The target was Mini-ribonuclease 3 from Bacillota.

Target sequence: MERFLDIPCDPKELSPLTLAFVGDCVFELFVREKLVCDSNCSVNTLHGKAVQQVCCTAQAQDCKILQPILTEEEIAVLHRGRNAHTHHIPKNASVADYHAATGLEALFGYLYLQSRLPRLRELFQVLQNARENRGEV

Starting nanobody, numbered sequentially along the chain: QVKLEESGGGLVQAGGSLRLSCAASGSTSSLLLMGWFRQAPGKEREFVADILWSDGDTYYADSVKGRFTIYRDNYKNTVYLQMNSLKPEDTAVYYCNADDRVTFESYWGQGTQVTVSS

Computed backbone of the complex, before any changes:
């Protein structure tokens, strides 16, 4: 199970913001694939459902759900991504949510660039199970 | 909760060295990362270095690689930043930071001033 491109890349040498740049797309692809395979909805409805899962508040909650099952390597990536925004220490939930979301995206980018698709599927499944338990799916 | 106390800042001539210390106290059994950020007046706070508490794996900003070394004390919840070959550009308030694996909290110290004169 490999990346889409066969280009040499060492994700350990990439900044957390660079990892999040890739991970934003990787996470959203998982969300969109799940949505279109699960339902026969209009595109407008699919957009709304996708936004609910990829917004900063949702991704911040996803960070908390994943933390107990992450390895130390993975949690370090998550925290370094959260801390990558260097302007201010967060003072409110929306700023903290934005920083946490960057951490989640950095983790997904990191694992994707390492060609660890089975791990990504495992983590995404945990998040989807949590959403079902909350009645959101 | 975790309390962080920085020390070791001061005034030093360019080319000189300083060692910063940061001691963590309180509920420290689940510390994950400890490290340093810095902020010069009127500039963004920037990452300097961190260390993964369990195995000592380190990560550095490009601007300090080869000059700064982060390490921890095996007997204390203390991290050190050895700063060598200091430049006027290194002048900033240096903040200790710690992240907790269990609480998902990030803790910050009050900062210690480092001033590098020409």

All structures and binding effects described here were computed and would need experiments to confirm them.

The first mutant combined Y59E in CDR2 with T103N in CDR3. The binder's Y59 had rested against target R80, while T103 had no stable contact. Introducing the pair gave much tighter predicted binding, and this became the working design. E59 stayed against R80, and N103 formed a backbone hydrogen bond with target Q67. Binder D57 gained a backbone hydrogen bond to R80, and L52 replaced L33 against target A76. Removing the ring may have let CDR2 settle, although neither mutation was tested alone.

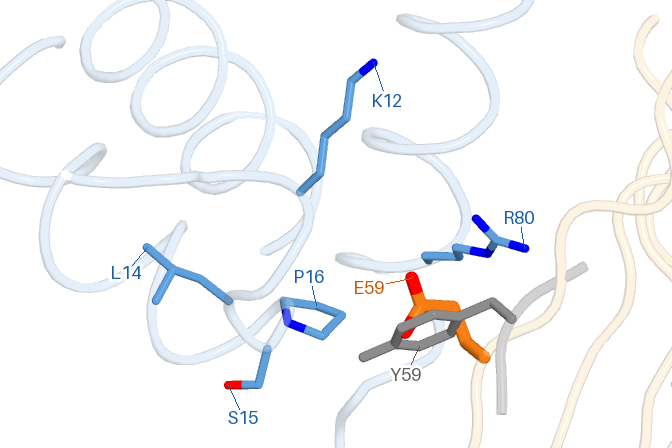
Y59E near target P16 and R80, with the old side chain in gray, the new one in orange and target residues in blue. Dashes in these pictures mark polar contacts in a single prediction; a bond that most other predictions lack is treated as absent in the text.

L32F in CDR1 and L52R in CDR2 replaced leucines that lay against target I75 and H79, and against A76, respectively. The combination was a large predicted loss for binding and was discarded. No reliable binding pose emerged. Both larger side chains may have crowded the target helix, and arginine would have brought positive charge near target R80.

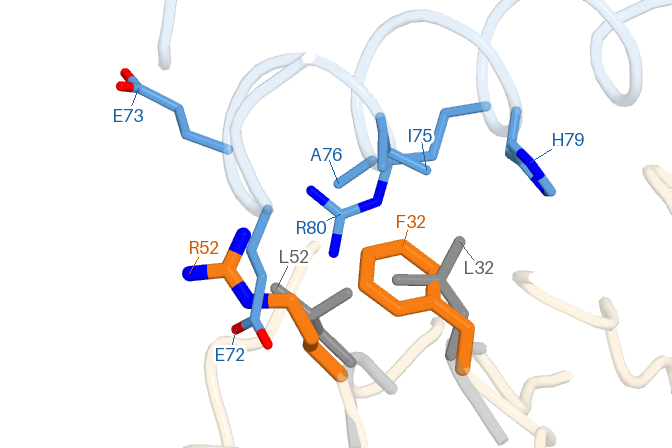
L32F and L52R with target E72, I75, A76, H79 and R80.

E59L was tested with V102N and F104M in CDR3. E59 had touched target R80, V102 had grazed Q67, and F104 had sat among C63, L78, H79, R82 and A100. With these mutations in place, the modelled binder appeared to outbind the working design, which it replaced. L59 reached target P16 as well as R80, plausibly adding nonpolar contact. M104 exchanged A100 for K64 and Q67, while N102 remained peripheral. The individual contributions were unresolved.

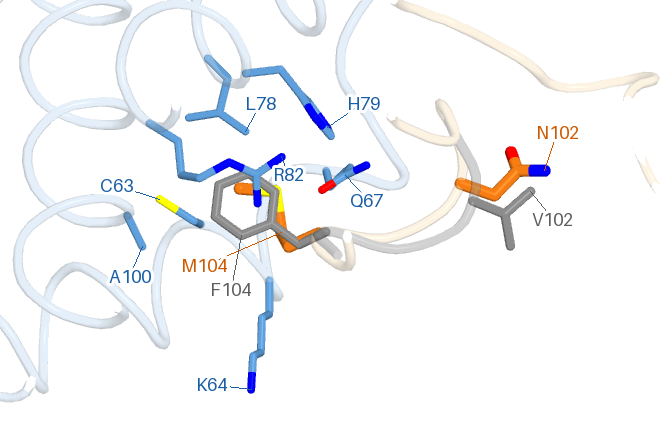
F104M and V102N with target C63, K64, Q67, L78, H79 and R82.

N103T and M104F restored two starting residues. N103 had made a backbone hydrogen bond with target Q67, and M104 had occupied the patch around C63, L78 and H79. Introducing both left predicted binding steady, and the working design was unchanged. T103 kept the bond, and F104 regained target A100 while giving up K64 and Q67. Either hydrophobic side chain seemed to suit this patch.

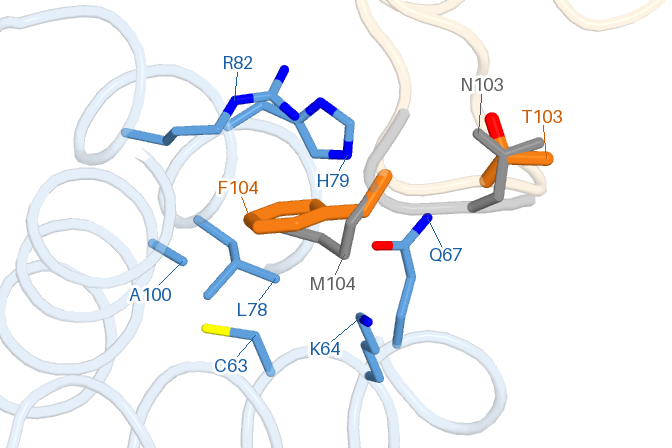
M104F and N103T with target C63, Q67, L78, H79, R82 and A100.

N97F altered a CDR3 residue that only brushed target N83. The mutation was a predicted gain for binding and was carried forward. F97 itself still made little contact, but framework F47 now met N83, and binder S54 lost its hydrogen bond to target E72. The benefit may have been indirect, with the ring organizing neighboring binder side chains.

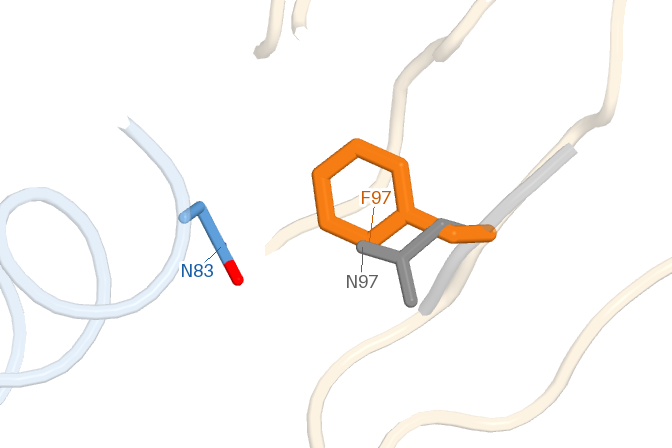
N97F beside target N83.

The next mutant paired L59P with F97L. L59 had bridged target P16 and R80, and F97 had lain at the edge of N83. The modelled binder appeared to underperform the working design and was set aside. L97 contacted N83 more fully and framework W108 reached target I89, but P59 lost P16. Binder L33 and D50 also lost their packing against R80, as did F47 against N83. Proline may have distorted the strand, or removing the ring may have undone its indirect benefit.

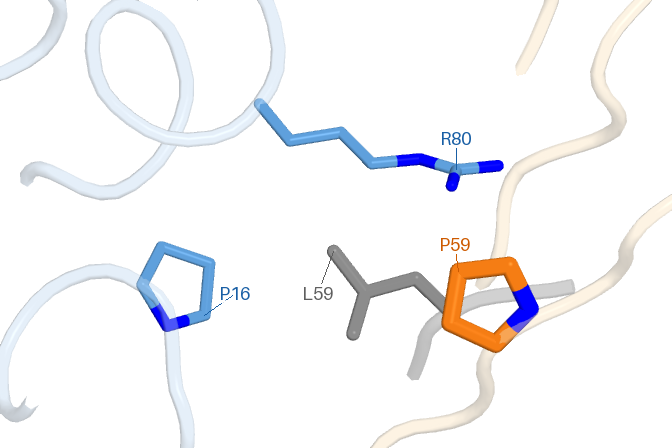
L59P with target P16 and R80.

L33N in CDR1 was combined with N102D. L33 had leaned on target R80, whereas N102 had only skimmed Q67. Introducing them gave much looser predicted binding, so neither was kept. N33 had no persistent target contact, and D102 remained marginal. Binder D50 lost its packing against R80, F47 left N83, and D99 lost its hydrogen bond to target H79. The leucine may have supported this whole region, although the added charge could also have contributed.

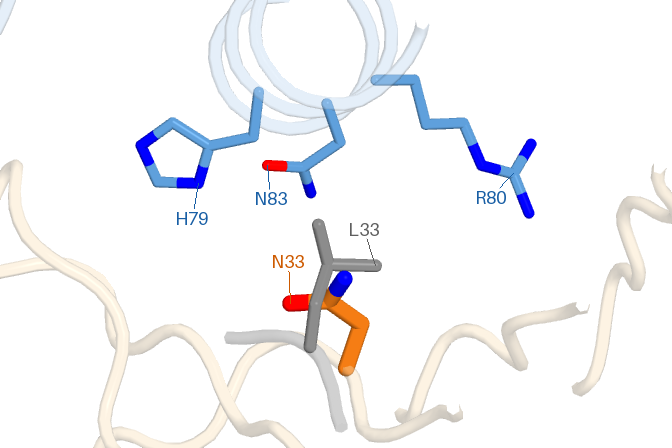
L33N with target H79, R80 and N83.

L32I was tested with M104F. L32 had contacted target I75 and H79, and M104 had contacted C63, Q67, L78 and H79. The pair was a predicted gain for binding and gave the new working design. I32 lay along target E72, I75 and A76, while F104 covered C63, K64, L78, H79, R82 and A100. Binder R101 traded a salt bridge with E72 for contact with I75 and a hydrogen bond to the L70 backbone, and binder E105 formed a salt bridge with K64. Because M104F had been part of a neutral pair earlier, the fit of isoleucine against the helix was the likelier cause, though it was not isolated.

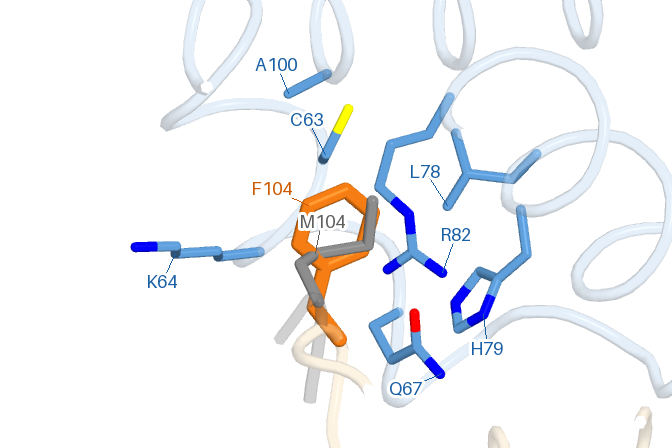
M104F with target C63, K64, L78, H79, R82 and A100.

L52Y was paired with S106M in CDR3. L52 had rested on target A76 and R80, and S106 had hydrogen-bonded to R82. With both in place, the binder was predicted to fall far short of the working design, which was retained. The complex could not be modelled reliably. Tyrosine, like arginine before it, may have been too large at position 52, and methionine removed the hydroxyl available to R82.

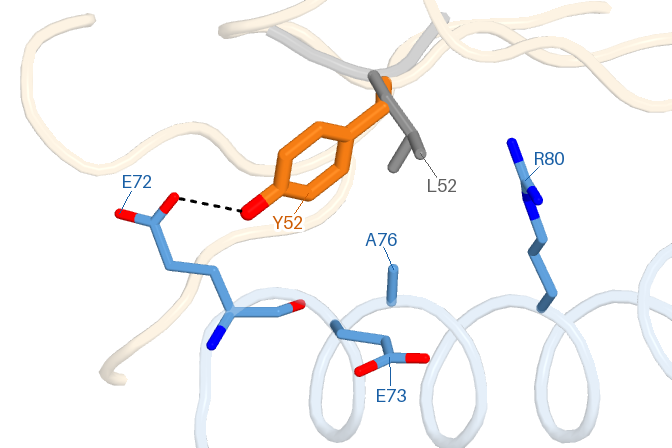
L52Y with target E72, E73, A76 and R80.

R101A and N103T both lay in CDR3. R101 had touched target I75 and hydrogen-bonded to Q67 and the L70 backbone, while N103 had made only slight contact with Q67 and H79. Introducing the pair left predicted binding about level, and it was not adopted. Both A101 and T103 made backbone hydrogen bonds with Q67. The arginine side chain therefore seemed dispensable, perhaps because the main chain held this part of the loop.

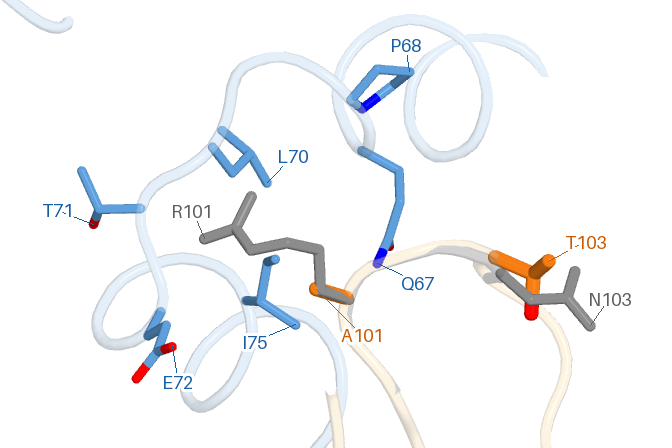
R101A and N103T with target Q67, L70, E72 and I75.

Another mutant combined D50E and L52D in CDR2 with D100S in CDR3. D50 had formed a salt bridge with target R80, L52 had contacted A76 and R80, and D100 had made a backbone hydrogen bond with Q67. The set was a large predicted loss for binding and was dropped. No dependable pose was obtained. A longer acid at position 50 may have misplaced the salt bridge, while aspartate at 52 put a charge where nonpolar contact had been.

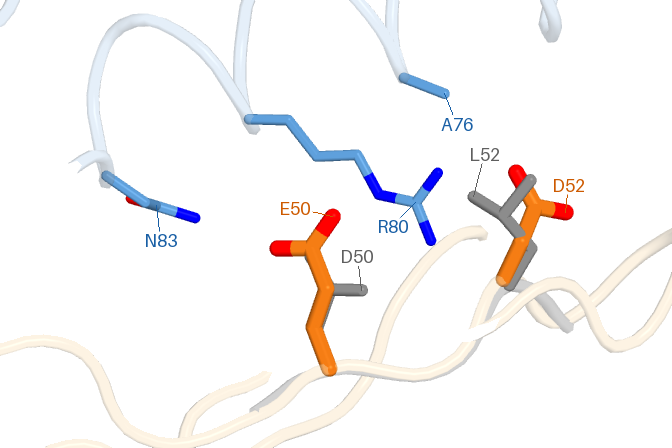
D50E and L52D laid onto the earlier design's pose, with target A76, R80 and N83.

D57Y, T58G and L59Q changed consecutive CDR2 residues. D57 had held target R80 through a salt bridge and a backbone hydrogen bond, T58 had grazed it, and L59 had spanned P16 and R80. The modelled binder appeared weaker than the working design and was not kept. Y57 preserved only the backbone bond, G58 remained peripheral, and Q59 lost P16. The missing charge pair and reduced nonpolar contact were both plausible causes.

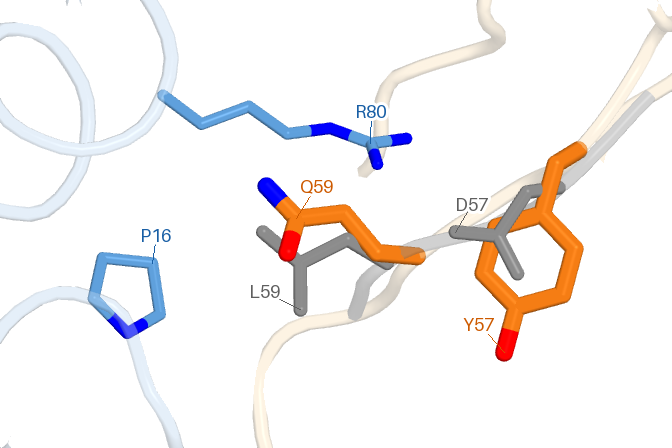
L59Q and D57Y with target P16 and R80.

T58E was combined with F104Q. T58 had lain at the margin of target R80, and F104 had filled the patch around C63, L78 and A100. Introducing them gave looser predicted binding, and the working design stood. E58 made no salt bridge. Q104 kept the backbone hydrogen bond to target R82 and added a hydrogen bond to Q67, but packed only against K64, and binder E105 lost its salt bridge. A polar amide probably could not replace the burial offered by phenylalanine or methionine.

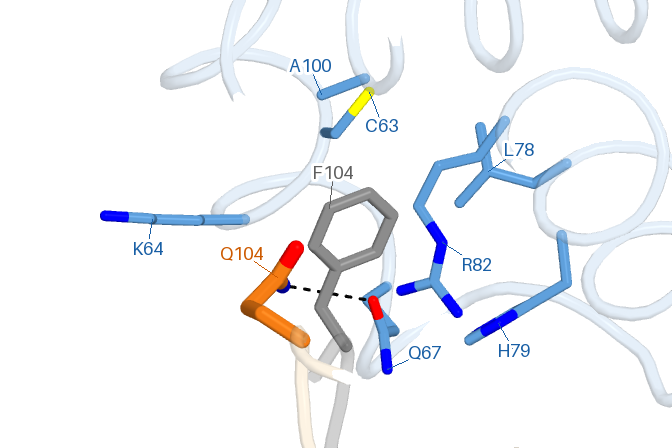
F104Q with target C63, K64, Q67, L78, R82 and A100.

D50Y replaced the aspartate that lay against target R80 and formed a salt bridge with it. This single mutation was a large predicted loss for binding and was rejected. The mutant had no credible pose. Together with the earlier glutamate-containing mutant, this suggested that the position needed both negative charge and a short side chain.

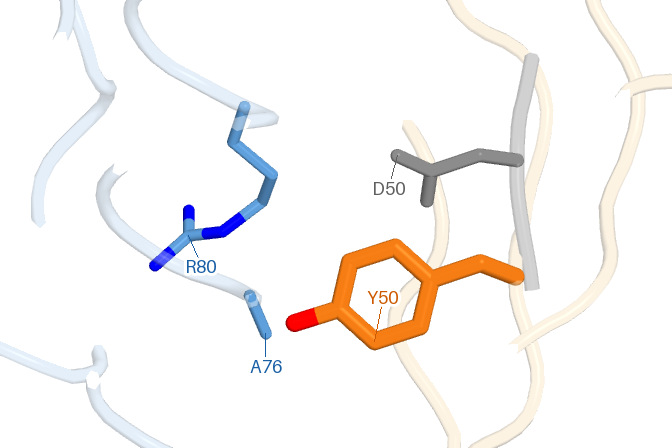
D50Y with target A76 and R80.

I32P was paired with L59F. I32 had contacted target E72, I75 and A76, and L59 had contacted P16 and R80. With the pair in place, the binder was predicted to trail the working design by a wide margin, and it was discarded. P32 lost A76, F59 kept both partners, and binder D57 lost its backbone hydrogen bond to R80. These modest changes did not fully explain the drop, although proline may have reshaped CDR1 or the ring may have displaced CDR2.

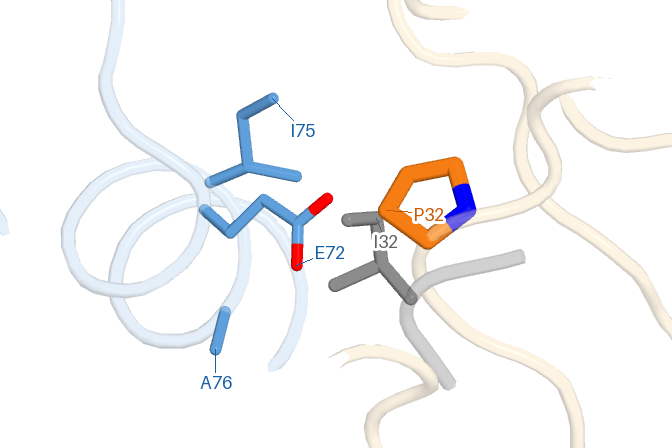
I32P with target E72, I75 and A76.

T58Y and L59Q were tested with D99T in CDR3. T58 had brushed target R80, and L59 had touched P16 and R80. D99 had lain against target H79, hydrogen-bonded to it and formed a salt bridge with R82. Introducing all three gave much looser predicted binding, and none was retained. T99 still touched H79 but made neither polar bond, Q59 again lost P16, and Y58 remained marginal. Losing the aspartate probably mattered, though its effect was not separated from the others.

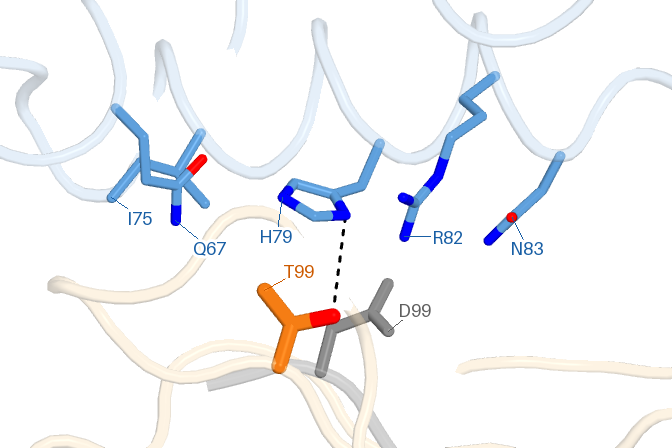
D99T with target H79, R82 and N83.

The best design overall was the one obtained with L32I and M104F. It had a confidently modelled interface and was predicted to bind far better than the start, from which it differed by L32I, Y59L, N97F, V102N and T103N.

Final sequence: QVKLEESGGGLVQAGGSLRLSCAASGSTSSLILMGWFRQAPGKEREFVADILWSDGDTLYADSVKGRFTIYRDNYKNTVYLQMNSLKPEDTAVYYCFADDRNNFESYWGQGTQVTVSS

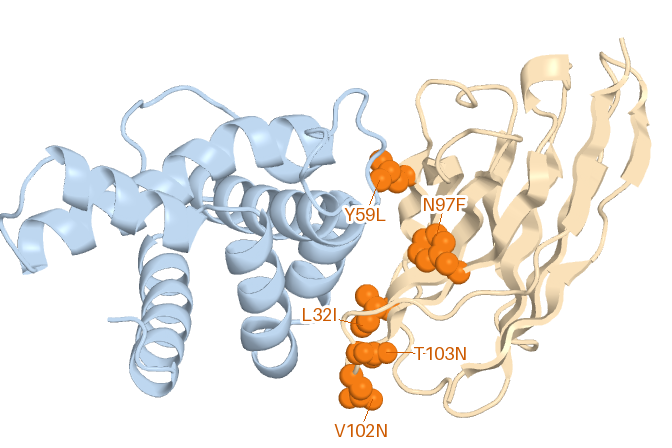
The final complex, with the target in pale blue, the binder in pale orange and side chains that differ from the start as orange spheres.

Overall, the predictions favored a binder that met the target helix carrying H79, R80 and R82 with acidic side chains flanked by hydrophobic ones. Binder D50 and D57 paired with R80, while D99 and S106 engaged R82. Medium-sized aliphatic residues suited the surrounding surface: I32 against I75 and A76, L52 against A76 and R80, L33 near R80, and L59 against P16. Position 104 favored phenylalanine or methionine in the patch around target C63 and L78, and phenylalanine was preferred to asparagine at 97, near target N83. Positions 101 and 103 appeared tolerant, reaching target Q67 through backbone bonds.

The predictions disfavored tyrosine at 50 and, on evidence from combined mutations only, removal of the acids at 57 or 99, bulky or charged residues at 52, rings or proline at 32 and 59, and polar replacements at 33 or 104.